Binder substitutions against a bacterial cupin domain-containing protein

The target was a cupin domain-containing protein from bacteria.

Target sequence: MIDHEENIKSIELRGDSLKNIKKQILIGPKDGFNGYMRMFTIGENGYTPYHTHDWYHVNYVTEGKGILRLGETENKLEKGSIAYVSPGMKHQFINTGKGDLKLLCLVPEKGDSY

Starting minibinder sequence: GTVTVDVDEYDEPPDDIFDFLAEALRRMEAGEFRSAQEVYDDAIANGMSPAFARFVADYFESGEWR

Predicted complex (target, then binder):
Amino acid sequence: MIDHEENIKSIELRGDSLKNIKKQILIGPKDGFNGYMRMFTIGENGYTPYHTHDWYHVNYVTEGKGILRLGETENKLEKGSIAYVSPGMKHQFINTGKGDLKLLCLVPEKGDSY
Amino acid sequence: GTVTVDVDEYDEPPDDIFDFLAEALRRMEAGEFRSAQEVYDDAIANGMSPAFARFVADYFESGEWR
Repeated sequence: MIDHEENIKSIELRGDSLKNIKKQILIGPKDGFNGYMRMFTIGENGYTPYHTHDWYHVNYVTEGKGILRLGETENKLEKGSIAYVSPGMKHQFINTGKGDLKLLCLVPEKGDSY
Repeated sequence: GTVTVDVDEYDEPPDDIFDFLAEALRRMEAGEFRSAQEVYDDAIANGMSPAFARFVADYFESGEWR
């Protein structure tokens, strides 16, 4: 399979604990990948929840500037920033720049054990 | 338009629902569905909950996907 992110529909997320988030599933199990490669687009003043979950994720920042709260530390993000978020680690992505903060997010396929 | 999913009813929304929804949107734009009932039935067949299947069917009926 080969494609381009512009061909993948973005889905807006709404909720009390997040702001200005769009999500795309770029690659997933339907393509033979044992997990999901997702793109998050965080608009100006946007943020993801400050939360934990039982699986890891790997991130690569493709565009923009921001902060990753990781446990008790705040870490600057810019294009090219990489992160590994361990299972159970409390974390939040925050857009502190102008324009979008875009980041890839790779996760294992959690749902196959339900 | 852009579909909006309310995530407050999930602790962590599973990625398979977003994967399904993105494909369903592509199929709507390609003219592959004739009715909201067909959208609902397809979502159920793909393992979506009745509530989410209704949401996708209602989005089709709204015409906002155009």

Nothing here was measured: every structure and every effect on binding is a prediction.

Incorporating D19E, in the binder's first helix, was predicted to leave affinity about where it was in the starting design. D19 had packed on the target's I25 and Y36 and formed a salt bridge with its K30. The longer glutamate touched the same residues but lost the bridge, which apparently cost little in this pose. The starting design remained the best design so far.

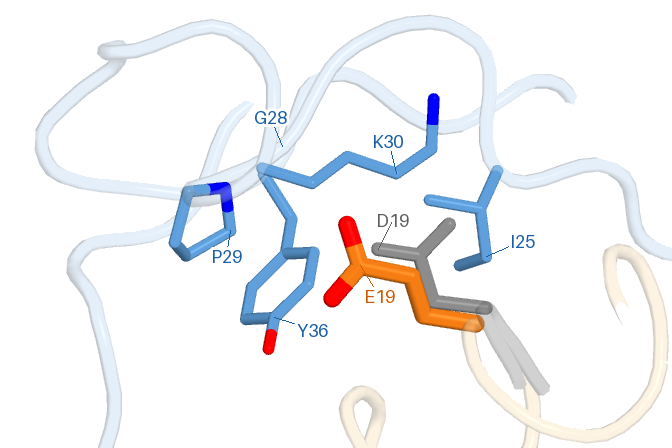
D19E near target I25, K30 and Y36, with the old side chain gray, the new one orange and target residues blue. Throughout, dashed lines are the polar contacts of just the one model drawn; some don't hold up in repeat predictions, and the text doesn't count them.

Our calculations indicated that L25F, in the same helix, strongly disfavored complex formation. The leucine had rested against target K9, whereas the phenylalanine candidate could not be placed on the target with confidence. A rigid ring may fit poorly in a space that suits a branched aliphatic side chain.

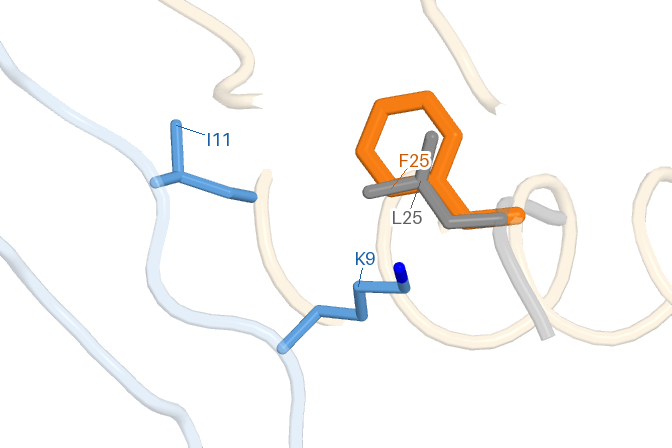
L25F with target K9 and I11.

The V7A candidate's engagement with the target likely faded. V7, in the loop after the binder's first strand, had packed on target L13 and made a backbone hydrogen bond with R14. No reliable binding mode emerged with alanine. Since alanine can make the same backbone bond, the loss of hydrophobic packing is the more plausible cause.

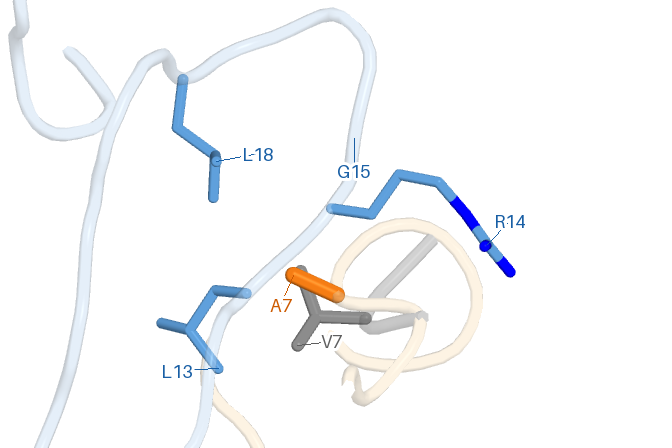
V7A with target L13, R14, G15 and L18.

Incorporating V3F was predicted to reduce affinity. This valine, in the binder's first strand, had packed on target I11 while its backbone paired with target E12. With phenylalanine, the binder's position became uncertain. Valine favors strand geometry, and a larger side chain might keep the paired backbones from sitting close together.

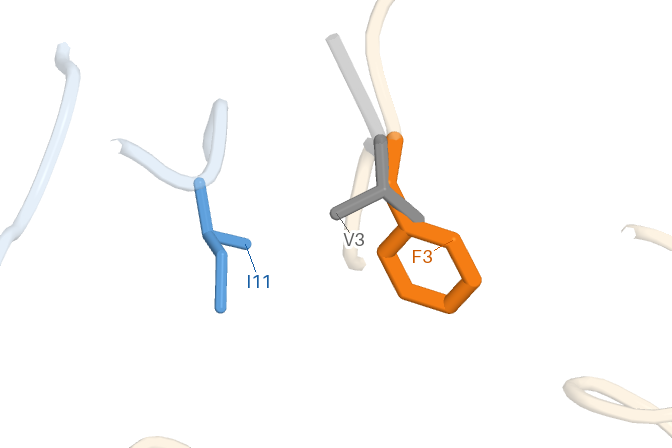
V3F beside target I11.

Our calculations indicated that R26Q, in the first helix, favored complex formation. The arginine had made no consistent contact, but glutamine hydrogen-bonded to the backbone of target I25 and packed on I25 and K30. Removing a positive charge near that lysine may also have helped.

The binder shifted as well. Its G1 and V3 gained backbone hydrogen bonds with target S10, extending the strand pairing, while its V5 left target I11 and its D15 traded packing on target I25 and Y36 for W55. The R26Q candidate became the best design so far and the basis for further comparison.

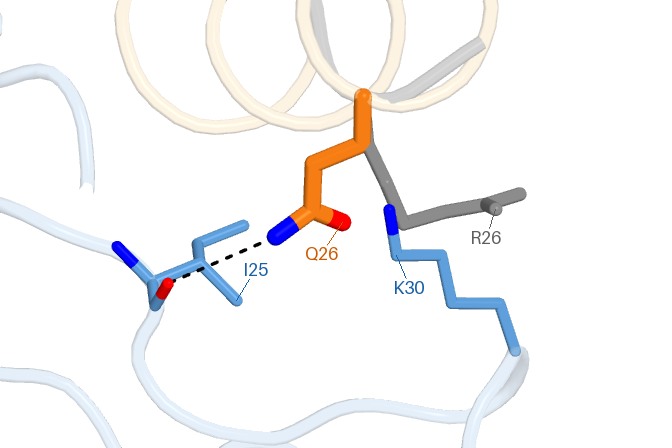
R26Q with target I25 and K30, the old binder laid onto the new pose.

With D19Q added, engagement with the target likely weakened. In the R26Q design, binder D19 formed a salt bridge with target R38, whereas the glutamine only packed on target I25. The binder also moved, losing the backbone bonds to target S10, although its D6 gained a salt bridge with target R14. In this background, the new contacts seemingly did not make up for the lost ones, and the substitution was dropped.

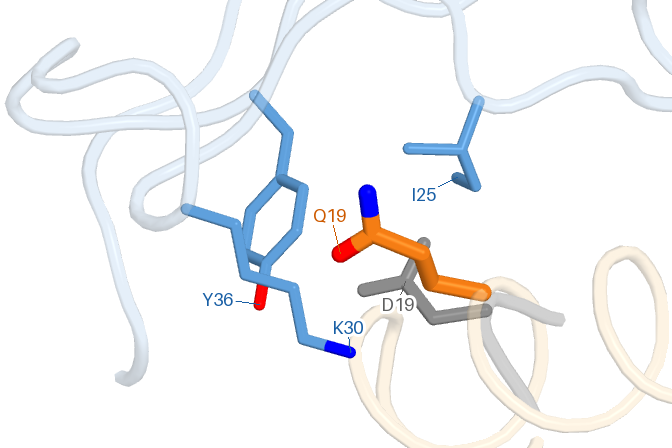
D19Q with target I25, K30 and Y36, the old binder laid onto the new pose.

Incorporating E29Y was predicted to lower affinity. E29, further along the first helix, had formed a salt bridge with target K9, and the neutral tyrosine found no lasting partner. The binder again shifted and lost its pairing with target S10. The acid may help hold this end of the interface in place.

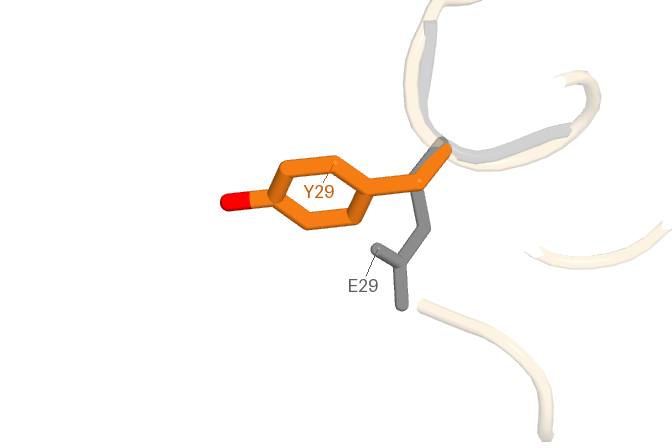
E29Y, the old binder laid onto the new pose, with no target residue close enough to draw.

Our calculations indicated that E64R, in a loop near the binder's C-terminus, disfavored complex formation. The glutamate had only grazed target K9, and the arginine made no persistent contact. Here too the pose changed and the bonds to target S10 disappeared. Reversing a charge near a lysine could be unfavorable, but so faint a contact is thin evidence.

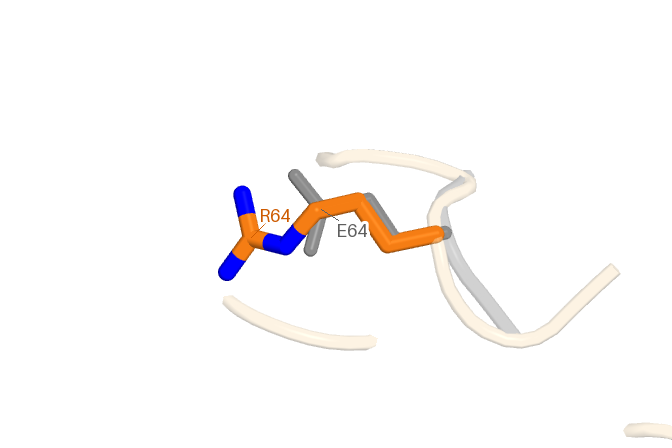
E64R, the old binder laid onto the new pose, with no target residue close enough to draw.

The D6W candidate's engagement with the target likely fell sharply. D6, at the end of the binder's first strand, had only brushed target R14 and G15, yet with tryptophan no dependable complex was modelled. Those light contacts do not explain so large an effect. The bulky ring may have disturbed the adjoining loop.

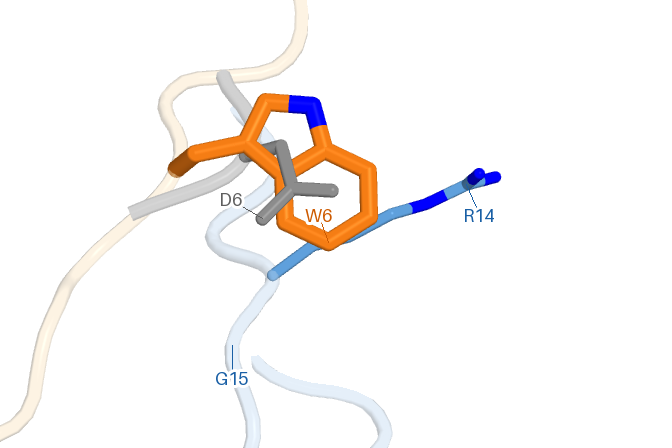
D6W with target R14 and G15.

Incorporating D8L was predicted to reduce affinity greatly. D8, in that loop, had packed on target G15 and hydrogen-bonded to the backbone of target D16, despite lying near that residue's negative charge. Leucine removed the like-charge pairing, but the candidate had no convincing pose. Its side chain cannot hydrogen-bond, which suggests that the bond mattered more than the repulsion.

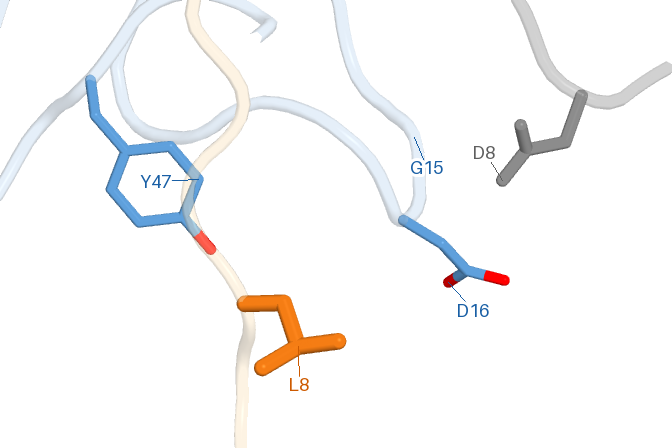
D8L with target G15, D16 and Y47, the variant laid onto the earlier design's pose.

Our calculations indicated that D15S, near the start of the first helix, was roughly neutral toward complex formation. The aspartate had formed a salt bridge with target K23 and packed on W55, while serine kept neither contact. Exposed salt bridges often add little because water competes for both partners, which may apply here. The best design so far kept its aspartate.

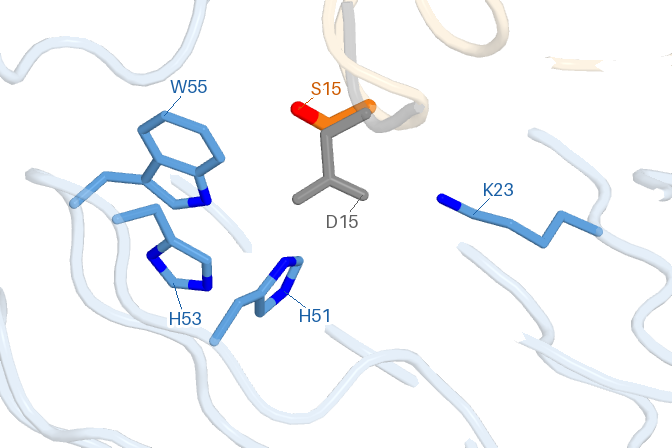
D15S with target K23, H51, H53 and W55.

The G1W candidate's engagement with the target likely declined. The binder's N-terminal glycine had made a backbone hydrogen bond with target S10, and tryptophan instead lay against target K9. Packing on a flexible lysine was probably a poor exchange for the end of the strand pairing.

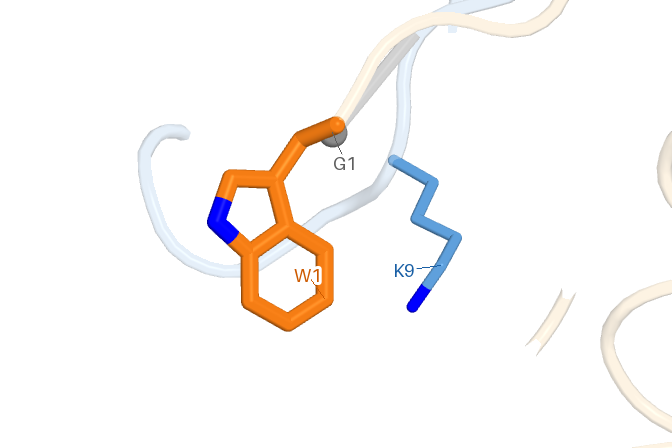
G1W beside target K9.

Incorporating E9R, in the loop between the binder's first strand and helix, was predicted to boost affinity. Neither glutamate nor arginine touched the target consistently, so the contacts do not explain the gain. An effect on the binder's own acidic loop is possible but speculative. This candidate, carrying R26Q and E9R, became the best design so far.

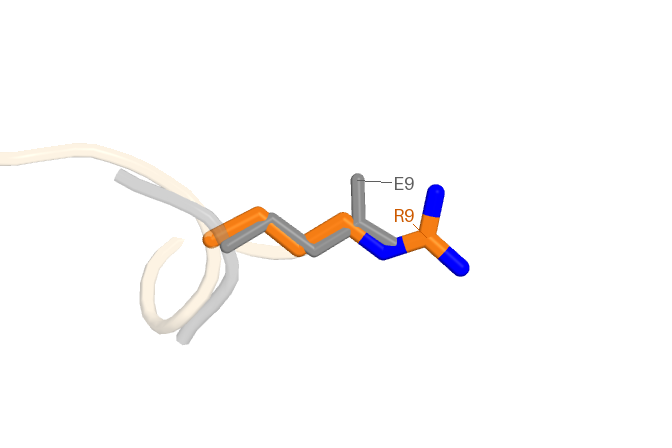
E9R, with no target residue close enough to draw.

Our calculations indicated that D19Q, now made on top of E9R and R26Q, strongly favored complex formation. In place of the aspartate's salt bridge with target R38, glutamine hydrogen-bonded to R38 and packed on target Y36. Binder D15 left target W55 and gained its own salt bridge with R38, while binder F18 gained packing on target L13.

A neutral amide may have let the binder's acid at position 15 take over the arginine. The same substitution had been unfavorable without E9R, when it settled into a different arrangement, so its benefit depended on context. This candidate became the best design so far.

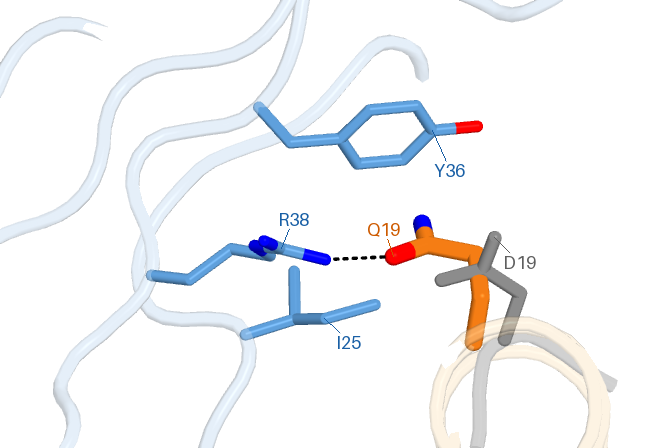
D19Q with target I25, Y36 and R38.

The V5E candidate's engagement with the target likely dropped steeply. V5, in the binder's first strand, had made backbone hydrogen bonds with target E12 and R14, and the glutamate version had no well-defined placement. Glutamate is a poorer strand former than valine, and its charge probably sat badly beside the target's hydrophobic I11 and L13.

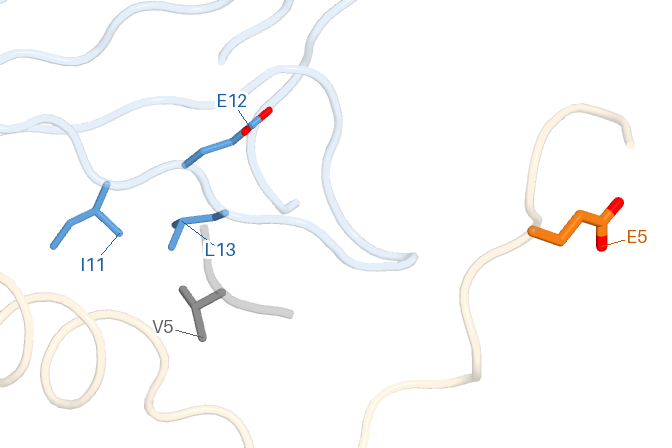
V5E with target I11, E12 and L13, the variant laid onto the earlier design's pose.

Incorporating D8Q was predicted to cut affinity substantially. Glutamine still packed on target G15 and touched D16, with a hydrogen bond to that residue replacing the aspartate's bond to its backbone. However, the binder shifted, losing its pairing with target S10 and the contact between its F18 and target Q24. Together with D8L, this suggests that the loop needed aspartate's short reach and particular bonding geometry, and that polarity alone was not enough.

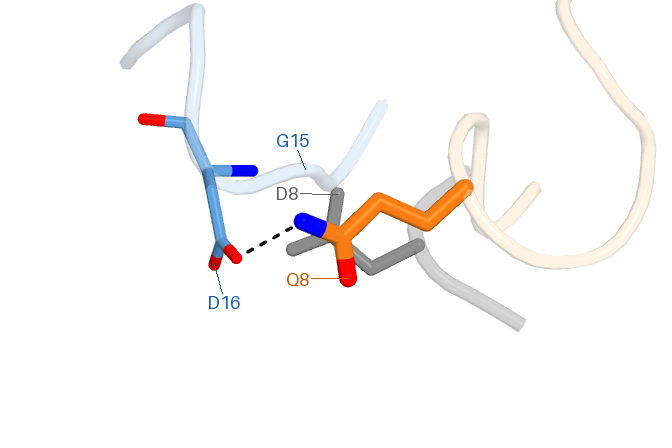
D8Q with target G15 and D16.

Our calculations indicated that V3Q strongly disfavored complex formation. By now, binder V3 paired through its backbone with target S10 and E12 and packed on I11. The glutamine candidate yielded no trustworthy complex. Since phenylalanine had also fared poorly, this position appeared to prefer a side chain that was both compact and hydrophobic.

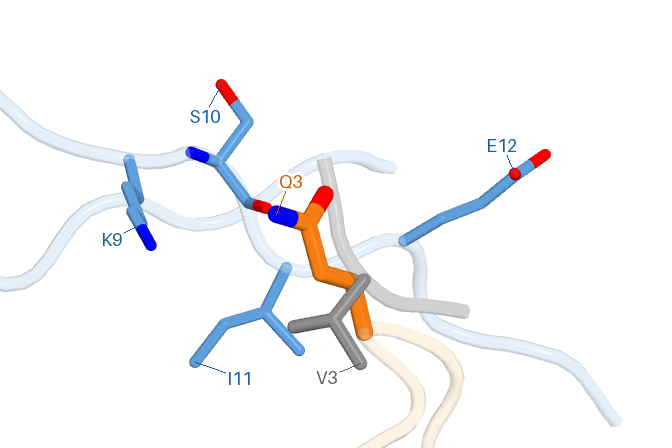
V3Q with target K9, S10, I11 and E12.

The F18R candidate's engagement with the target likely diminished greatly. F18, in the first helix, had nestled among target I11, L13, K23, Q24, I25 and R38. With arginine, the binder could not be positioned reliably. The substitution presumably removed a central hydrophobic anchor while bringing a positive charge close to the target's K23 and R38.

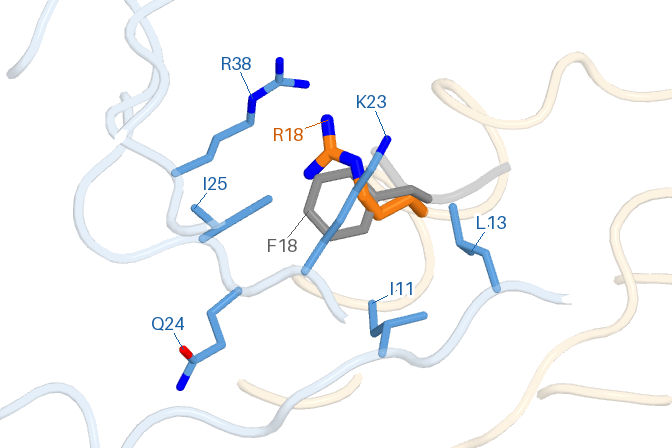
F18R with target I11, L13, K23, Q24, I25 and R38.

Incorporating Q19E was predicted to reduce affinity markedly. Glutamate formed a salt bridge with target R38 in place of glutamine's hydrogen bond, but lost the packing on target Y36. The two side chains are nearly the same size, so charge is the likely cause, perhaps through competition with binder D15 for R38. This fits the earlier finding that glutamate did no better than aspartate: in this background, the amide outperformed both acids.

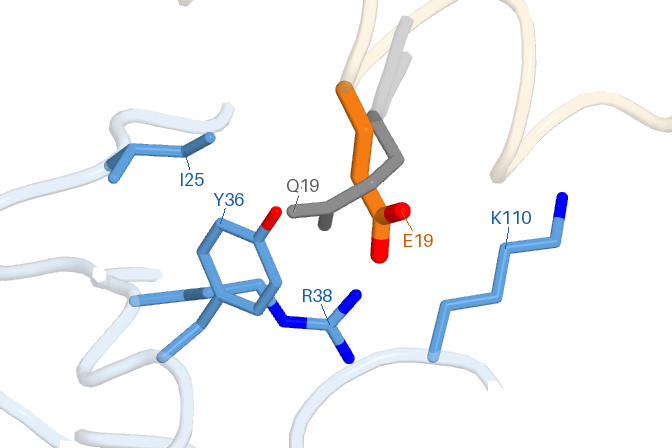
Q19E with target I25, Y36, R38 and K110.

The best design overall carried E9R, D19Q and R26Q. It was predicted to bind far better than the starting design, with a confidently modelled interface.

Final sequence: GTVTVDVDRYDEPPDDIFQFLAEALQRMEAGEFRSAQEVYDDAIANGMSPAFARFVADYFESGEWR

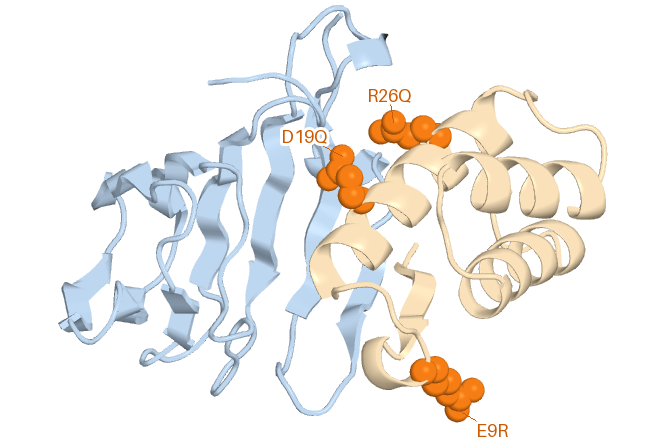
The final complex, with the target pale blue, the binder pale orange and the side chains that differ from the start as orange spheres.

For this target, the predictions favor a binder strand paired with the target's backbone from S10 to R14. That means glycine over tryptophan at binder position 1 and compact, hydrophobic valines at 3, 5 and 7, followed by a short aspartate at 8 that bonds to the backbone of target D16. They also favor a helix that sets the aromatic F18 into the patch around target I11, L13 and I25, with leucine over phenylalanine at binder position 25.

Around that core, the predictions favor glutamine at binder position 26, near target I25 and K30, and glutamine at 19, against target Y36 and R38. The latter helped only once arginine was present at binder position 9. Acids are preferred at binder positions 29 and, less clearly, 64, near target K9, whereas the acid at 15 looked dispensable when tested before Q19 was in place. The things to avoid are bulky rings along the binder's strand, polar or charged replacements for its hydrophobic anchors, and changes that pull it away from target S10. An acid should not be assumed to beat an amide just because it can form a salt bridge.